# Tuning a minibinder against a pyridoxamine 5'-phosphate oxidase domain

The surface covered by this 91-residue minibinder was a stretch of strands bordered by loops and helices, offering both hydrophobic side chains and polar groups. It belonged to a pyridoxamine 5'-phosphate oxidase N-terminal domain-containing protein from unclassified Actinomycetes. All structures and binding outcomes here were computed, not measured.

Target: MTSIPTIERPGFAQGYQTEGLPDFDPTPWPEALARMNQTLNCWVATTRADGRPHSTPVWGLMMNDTFIFSTSPESVKARNLQRDGRCLVQMQVEEDVFLLEGVATPADPALVASPAFLDLYEAKYQYRPAPEDMVGSGWVVTPITILAWNEKSMLESQTRYRF

Starting binder: SVSEADLAYFSRVLDDLRDGRISPEEAEEKVKDKPDLRDGLHYFLAMRFDVEFDEGAGRFARRFANDPDFREAFAKLLGRHIPASSFRRRR

Folding the sequences together gives this model.
Amino acid sequence: MTSIPTIERPGFAQGYQTEGLPDFDPTPWPEALARMNQTLNCWVATTRADGRPHSTPVWGLMMNDTFIFSTSPESVKARNLQRDGRCLVQMQVEEDVFLLEGVATPADPALVASPAFLDLYEAKYQYRPAPEDMVGSGWVVTPITILAWNEKSMLESQTRYRF
Amino acid sequence: SVSEADLAYFSRVLDDLRDGRISPEEAEEKVKDKPDLRDGLHYFLAMRFDVEFDEGAGRFARRFANDPDFREAFAKLLGRHIPASSFRRRR
Repeated sequence: MTSIPTIERPGFAQGYQTEGLPDFDPTPWPEALARMNQTLNCWVATTRADGRPHSTPVWGLMMNDTFIFSTSPESVKARNLQRDGRCLVQMQVEEDVFLLEGVATPADPALVASPAFLDLYEAKYQYRPAPEDMVGSGWVVTPITILAWNEKSMLESQTRYRF
Repeated sequence: SVSEADLAYFSRVLDDLRDGRISPEEAEEKVKDKPDLRDGLHYFLAMRFDVEFDEGAGRFARRFANDPDFREAFAKLLGRHIPASSFRRRR
């Protein structure tokens, strides 16, 4: 079951004055999703066993309000996520920035082999993986919060999508 | 723009690397004189094997994101080597 996130202006929680700020102009959630899916090089930040950060790019996409990607099961990022699923996904296209904080869990093989996922993957990356090639390597990042903004209109556009 | 011959060569280098026929150092030597392929190798190593993401990988990533002709040239080749299909464990 997918819920619509709460859309709010960051920085209003405590101690901030809103006088003098331009009107809040958040990107609606469906438009934000579409924009995130235009980000080809998605960066996944994970934690190593000693707490040091690790970040490398992946190919992935938003589907069902989650971020789905695949990577070698033997990669550093996969080993980190097996120990601790907390991660950050950075997506940026032009001036639009999205920082997705979430928890990664192994993807159901049926999901990453599905026509729905493979159709989206092919549309995005101009390559359709064989279903069997995606099994055993997929991750689903369930978002906790997404912070987003447009760099040309930061004050108006800065938005938190809270799940 | 990158030629079809360069792309075919790069695909063979990545296949040899994946299959253990050459080392990362040998792969680097094979592409050192072709800047786009060298940057592509560094991008591939970072994405597939989590090797340090260096300046070359960064140049490739930015161009891949921002140059549609460059992206089209490399998309199929990278797609064959980046998805976890080539990472399945022996059962």

Every mutation was made in the binder, and each mutant was compared with the baseline, the best design up to that point.

## Phe64Tyr + Arg88Gln

Phe64, in helix 4, packed against target Leu40 and Trp59, while loop residue Arg88 had no lasting contact. The mutant was predicted to bind more loosely. It could not be placed reliably on the target. A hydroxyl may have suited that hydrophobic patch poorly, but neither mutation was tested alone.

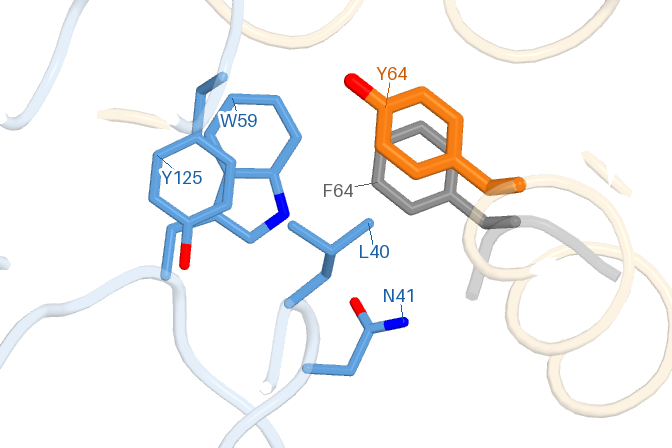
Phe64Tyr near target Leu40 and Trp59, with the old side chain gray, the new one orange and target residues blue. In every panel, a dashed line is a polar contact in that particular model; the text goes by what most predictions agree on, which may be fewer bonds.

## Tyr43Leu + Asp50Asn

Tyr43, in helix 3, hydrogen-bonded to target Asn41 and Trp59. Loop residue Asp50 bonded to target Thr56 and the backbone of Val76 and Lys77, and formed a salt bridge with Lys77. Predicted engagement was reduced, with no dependable binding mode. Losing either the hydroxyl or the negative charge could have been responsible.

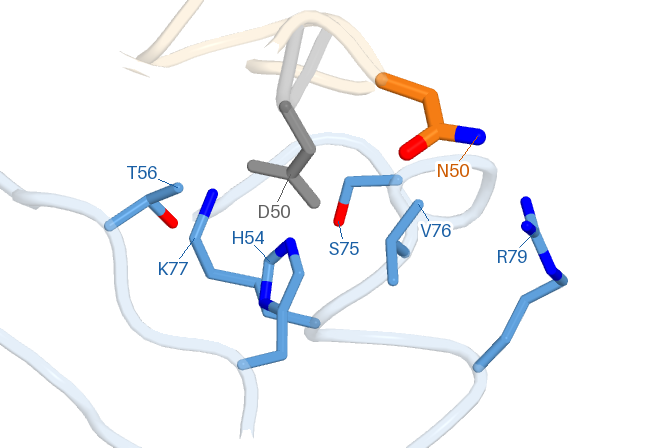
Asp50Asn laid onto the earlier pose, near target Thr56, Val76 and Lys77.

## Ser85Lys

Ser85, in the final loop, shared a backbone hydrogen bond with target Asp133. Introducing lysine left predicted affinity about the same, so it was not kept. Lys85 rested against Asp133 instead, and binder Arg48 gained a bond to target Ser72, apparently an even trade.

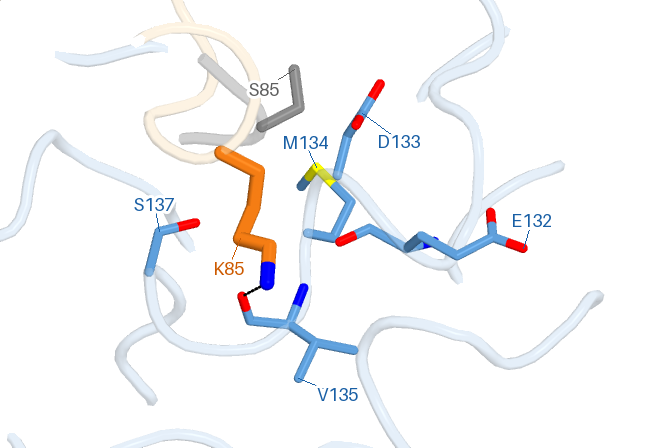
Ser85Lys beside target Glu132, Asp133 and Val135.

## Ala65Gln

Ala65, in helix 4, only grazed target Leu40 and Asn41. Glutamine was predicted to help binding and entered the baseline. It packed against Leu40 and hydrogen-bonded to the backbone of target Gln38 and Leu40. Its neutral amide probably reached groups that alanine left unused.

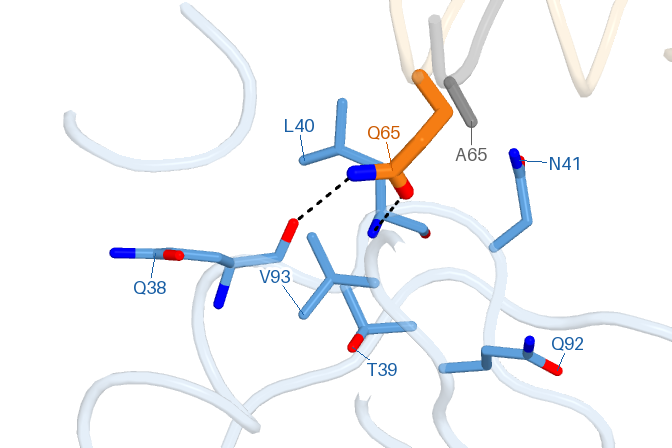
Ala65Gln beside target Gln38, Leu40 and Asn41.

## Ala75Glu + Leu78Gln

In helix 5, Ala75 lay against target Gln126 and Leu78 against target Trp59. The mutant was predicted to bind far more loosely, and its placement was uncertain. Putting a polar amide against tryptophan may have been costly, as may crowding Gln126 with glutamate.

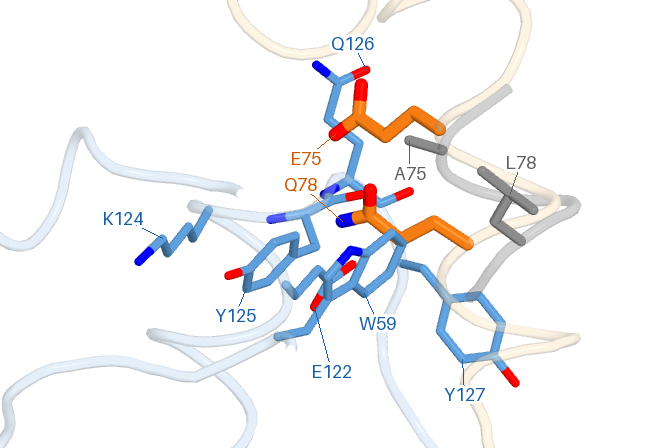
Ala75Glu + Leu78Gln laid onto the earlier pose, near target Trp59 and Gln126.

## Tyr43Ser + Phe64Gly

Both original aromatics touched target Trp59, with Tyr43 also meeting target Asn41 and Phe64 meeting target Leu40. Modeled engagement fell sharply, and no trustworthy pose emerged. Removing both rings probably hollowed out the interface, and glycine may also have destabilized helix 4.

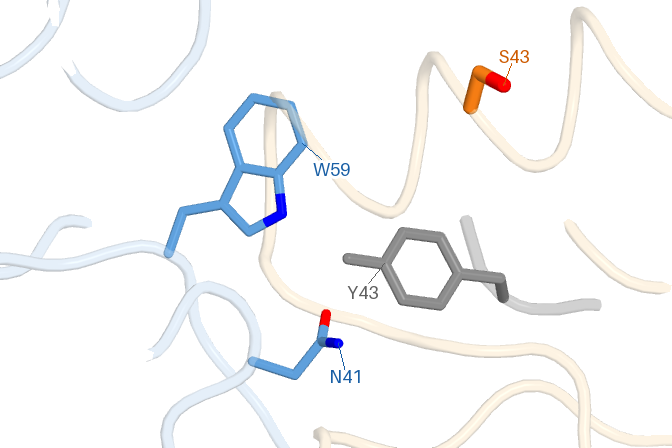
Tyr43Ser laid onto the earlier pose, near target Asn41 and Trp59.

## Gln65Arg

Gln65 held the backbone of target Gln38 and Leu40. Introducing arginine greatly decreased predicted affinity. It still touched Leu40 but lost the hydrogen bonds. Binder Ala61 also lost its bond to target Asn41, and binder Arg71 left Leu40, although binder Glu72 gained a backbone bond to target Gln126. The longer, charged side chain seemed to unsettle its neighbors.

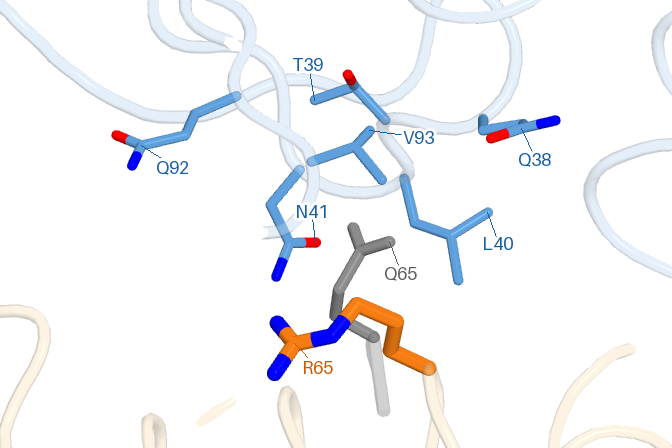
Gln65Arg beside target Gln38, Leu40 and Asn41.

## Ser85Trp

In this baseline, Ser85 only brushed target Glu132, Asp133 and Val135. Tryptophan was predicted to hinder binding. It found no stable partner, suggesting that this loop position offered a bulky ring nowhere to settle.

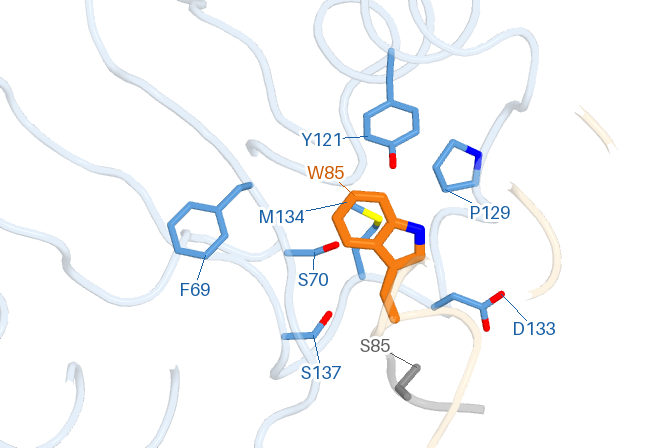
Ser85Trp near target Tyr121, Asp133 and Met134.

## Pro83His + Arg88Leu

Pro83, in helix 5, touched target Met134, while Arg88 had no regular partner. The mutant was predicted to bind more tightly and became the baseline. His83 hydrogen-bonded to target Tyr121 and packed among Tyr121, Tyr127 and Met134, although binder Ala75 slipped off target Gln126. Leu88 remained unengaged. The polar histidine ring was thus the likelier contributor, but it was not tested alone.

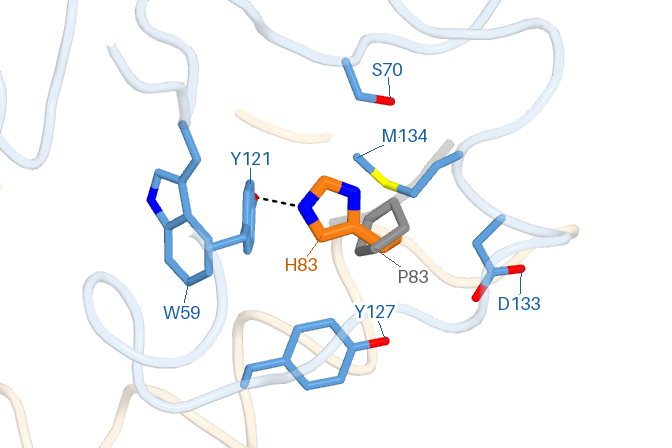
Pro83His among target Tyr121, Tyr127 and Met134.

## Glu72Arg + Ser85Lys

Glu72, in helix 5, skimmed target Gln126, and the Ser85 backbone bonded to target Asp133. Predicted engagement improved, and both mutations were carried forward. Arg72 still only skimmed Gln126, while Lys85 hydrogen-bonded to the backbone of target Glu132 and Val135. Since Ser85Lys had been neutral earlier, any benefit from it may have depended on Arg72 or on intervening mutations such as nearby Pro83His.

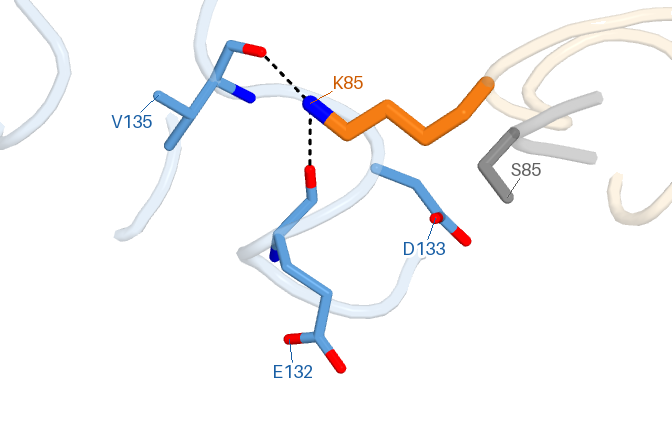
Ser85Lys near target Glu132, Asp133 and Val135.

## Phe53Pro + Arg72Ala

Loop residue Phe53 covered target Trp43 and Pro57, while Arg72 hardly met target Gln126. Introducing the pair left predicted affinity essentially unchanged, and the baseline stood. Pro53 kept the Trp43 contact, and binder Ala46 took over at Pro57, perhaps compensating for the lost phenyl ring. Ala72 stayed marginal, suggesting that arginine was dispensable here.

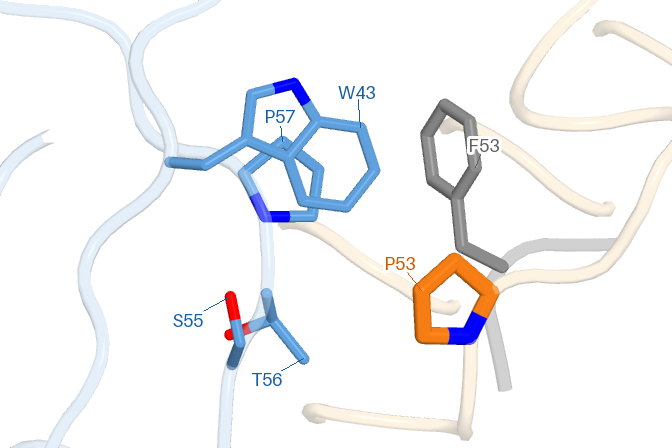
Phe53Pro beside target Trp43 and Pro57.

## Arg48Val + Arg72Ala

Arg48, in helix 3, lightly touched target Ser72 and Ser75, as Arg72 did target Gln126. The pair was predicted to hinder binding. Ala72 remained peripheral and Val48 made no steady contact, while binder Asp50 lost its packing against target Thr56 and its bond to the Lys77 backbone. Because Arg72Ala had just been tolerated, valine was the likelier cause, perhaps by disturbing the Asp50 loop.

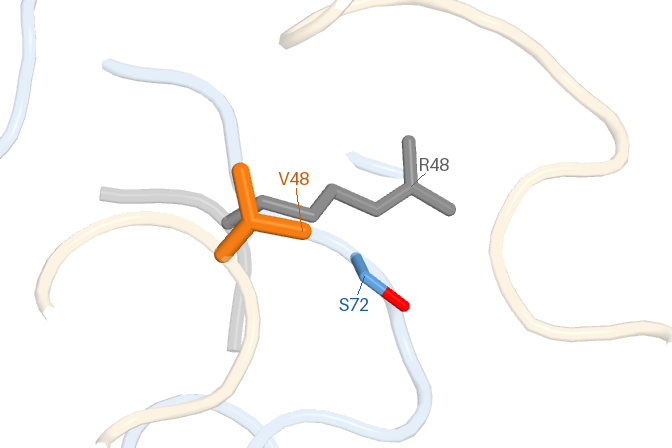
Arg48Val near target Ser72.

## Phe53Pro + Ala75Ser

Phe53 lay against target Trp43 and Pro57, and Ala75 against target Gln126. The mutant was predicted to bind much like the baseline and was not adopted. Pro53 again ceded Pro57 to binder Ala46. Ser75 of the binder kept the Gln126 contact and bonded to the backbone of target Tyr125, which may only have repaid the cost of taking a hydroxyl out of water.

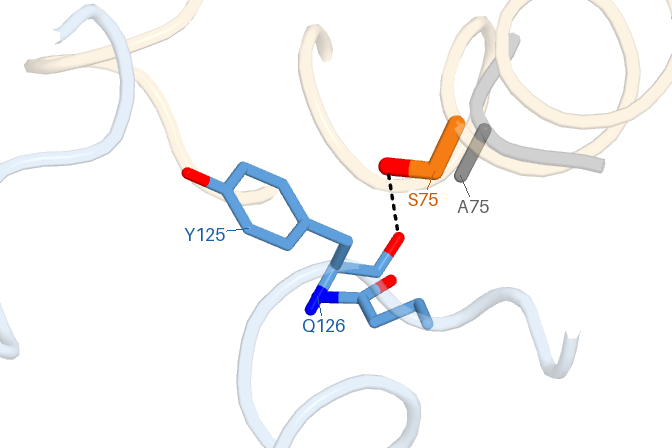
Ala75Ser beside target Tyr125 and Gln126.

## Tyr43Phe + Arg72His

Tyr43 hydrogen-bonded to target Asn41 and Trp59, while Arg72 sat at the fringe of target Gln126. Predicted engagement was greatly reduced. Phe43 packed against Asn41 but made neither bond, whereas His72 gained one to Gln126. The missing hydroxyl was the more plausible cause, though the pairing left this unproven.

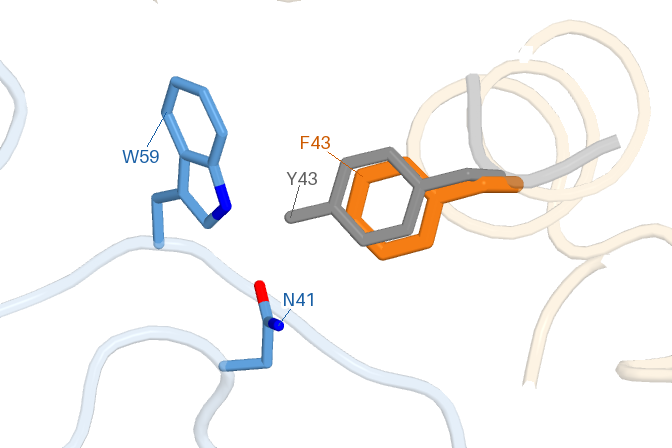
Tyr43Phe beside target Asn41 and Trp59.

## Ala61Asn + His83Tyr

The backbone of Ala61, in helix 4, bonded to target Asn41. His83 bonded to target Tyr121 and packed against Tyr127 and Met134. Introducing both mutations decreased predicted affinity. Asn61 merely touched Asn41, and Tyr83 turned to target Ser70 and Trp59, bonding to the latter's backbone. These new contacts apparently did not replace the ones lost at both sites.

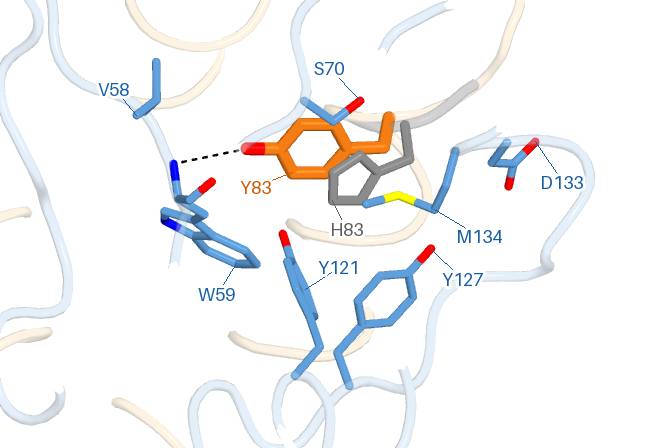
His83Tyr among target Trp59, Ser70, Tyr121 and Met134.

## Gln65Asp + His83Ser

Gln65 gripped the backbone of target Gln38 and Leu40, and His83 nestled among target Tyr121, Tyr127 and Met134. The pair was predicted to hinder binding severely. Asp65 bonded to target Asn41 instead, while Ser83 made only glancing contacts. Both side chains were probably too short for their former roles, and aspartate also lacked glutamine's hydrogen-bond donor.

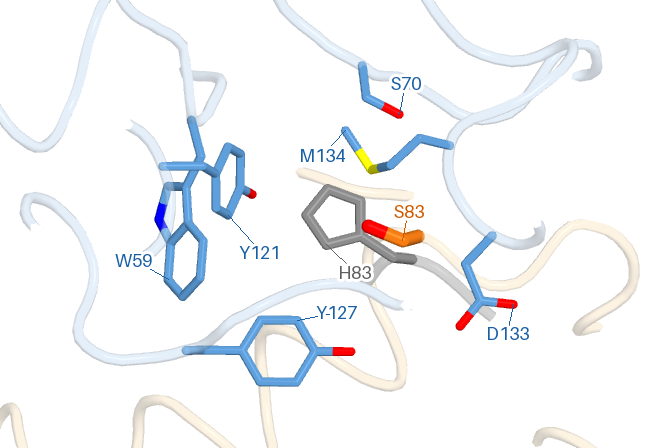
His83Ser near target Ser70, Tyr121 and Met134.

## Phe53Pro

Phe53, which packed against target Trp43 and Pro57, was now mutated alone. The mutant was predicted to bind about as tightly as the baseline and was not kept. Pro53 retained Trp43 and binder Ala46 again met Pro57, while binder Lys85 lost its bond to target Glu132. A smaller nonpolar ring seemed sufficient here.

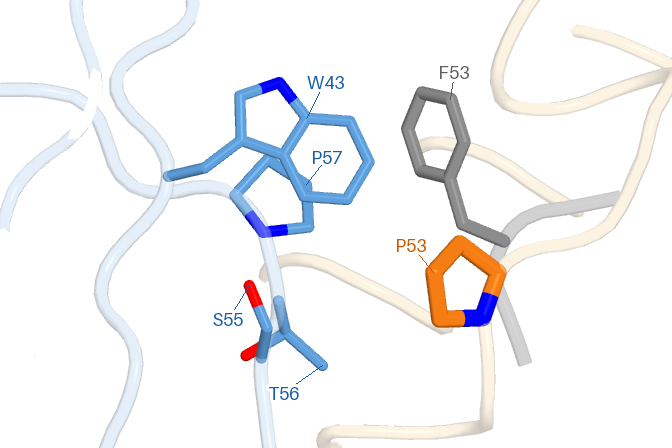
Phe53Pro next to target Trp43 and Pro57.

## The resulting design and the target's preferences

The best design carried Ala65Gln + Glu72Arg + Pro83His + Ser85Lys + Arg88Leu. It had a confidently modeled interface and was predicted to bind far better than the starting binder.

Final binder: SVSEADLAYFSRVLDDLRDGRISPEEAEEKVKDKPDLRDGLHYFLAMRFDVEFDEGAGRFARRFQNDPDFRRAFAKLLGRHIHAKSFLRRR

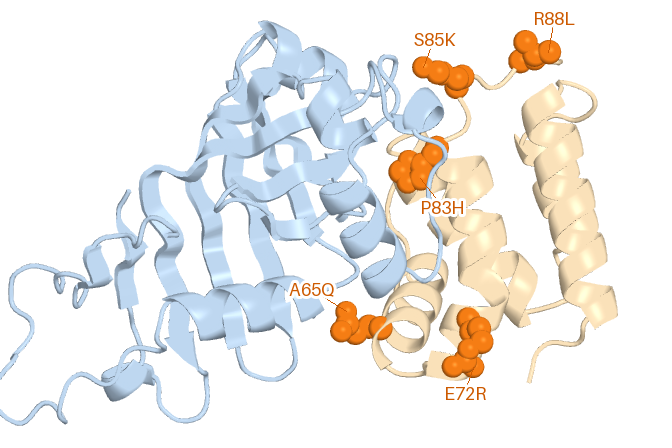
The final complex, with the target pale blue, the binder pale orange and side chains that differ from the start as orange spheres.

The predictions favored a hydrophobic center, with binder Met47, Phe64, Leu78 and Ile82 around target Trp59, although Met47 and Ile82 were never varied. Around it they favored well-placed polar groups on the binder: the Tyr43 hydroxyl for target Asn41 and Trp59, the Asp50 carboxylate for target Thr56, Val76 and Lys77, and the Gln65 amide for the backbone of target Gln38 and Leu40. His83 suited the site at target Tyr121, and Lys85, in the later designs, the backbone of target Glu132 and Val135.

Binder position 53 tolerated proline, 72 alanine and 75 serine. The predictions disfavored charge at 65 and tryptophan at 85. With less certainty, because the mutations came in pairs, they also argued against losing the Tyr43 hydroxyl or Asp50 charge, replacing Arg48, Ala61 or His83, and shrinking the hydrophobic center or making it polar.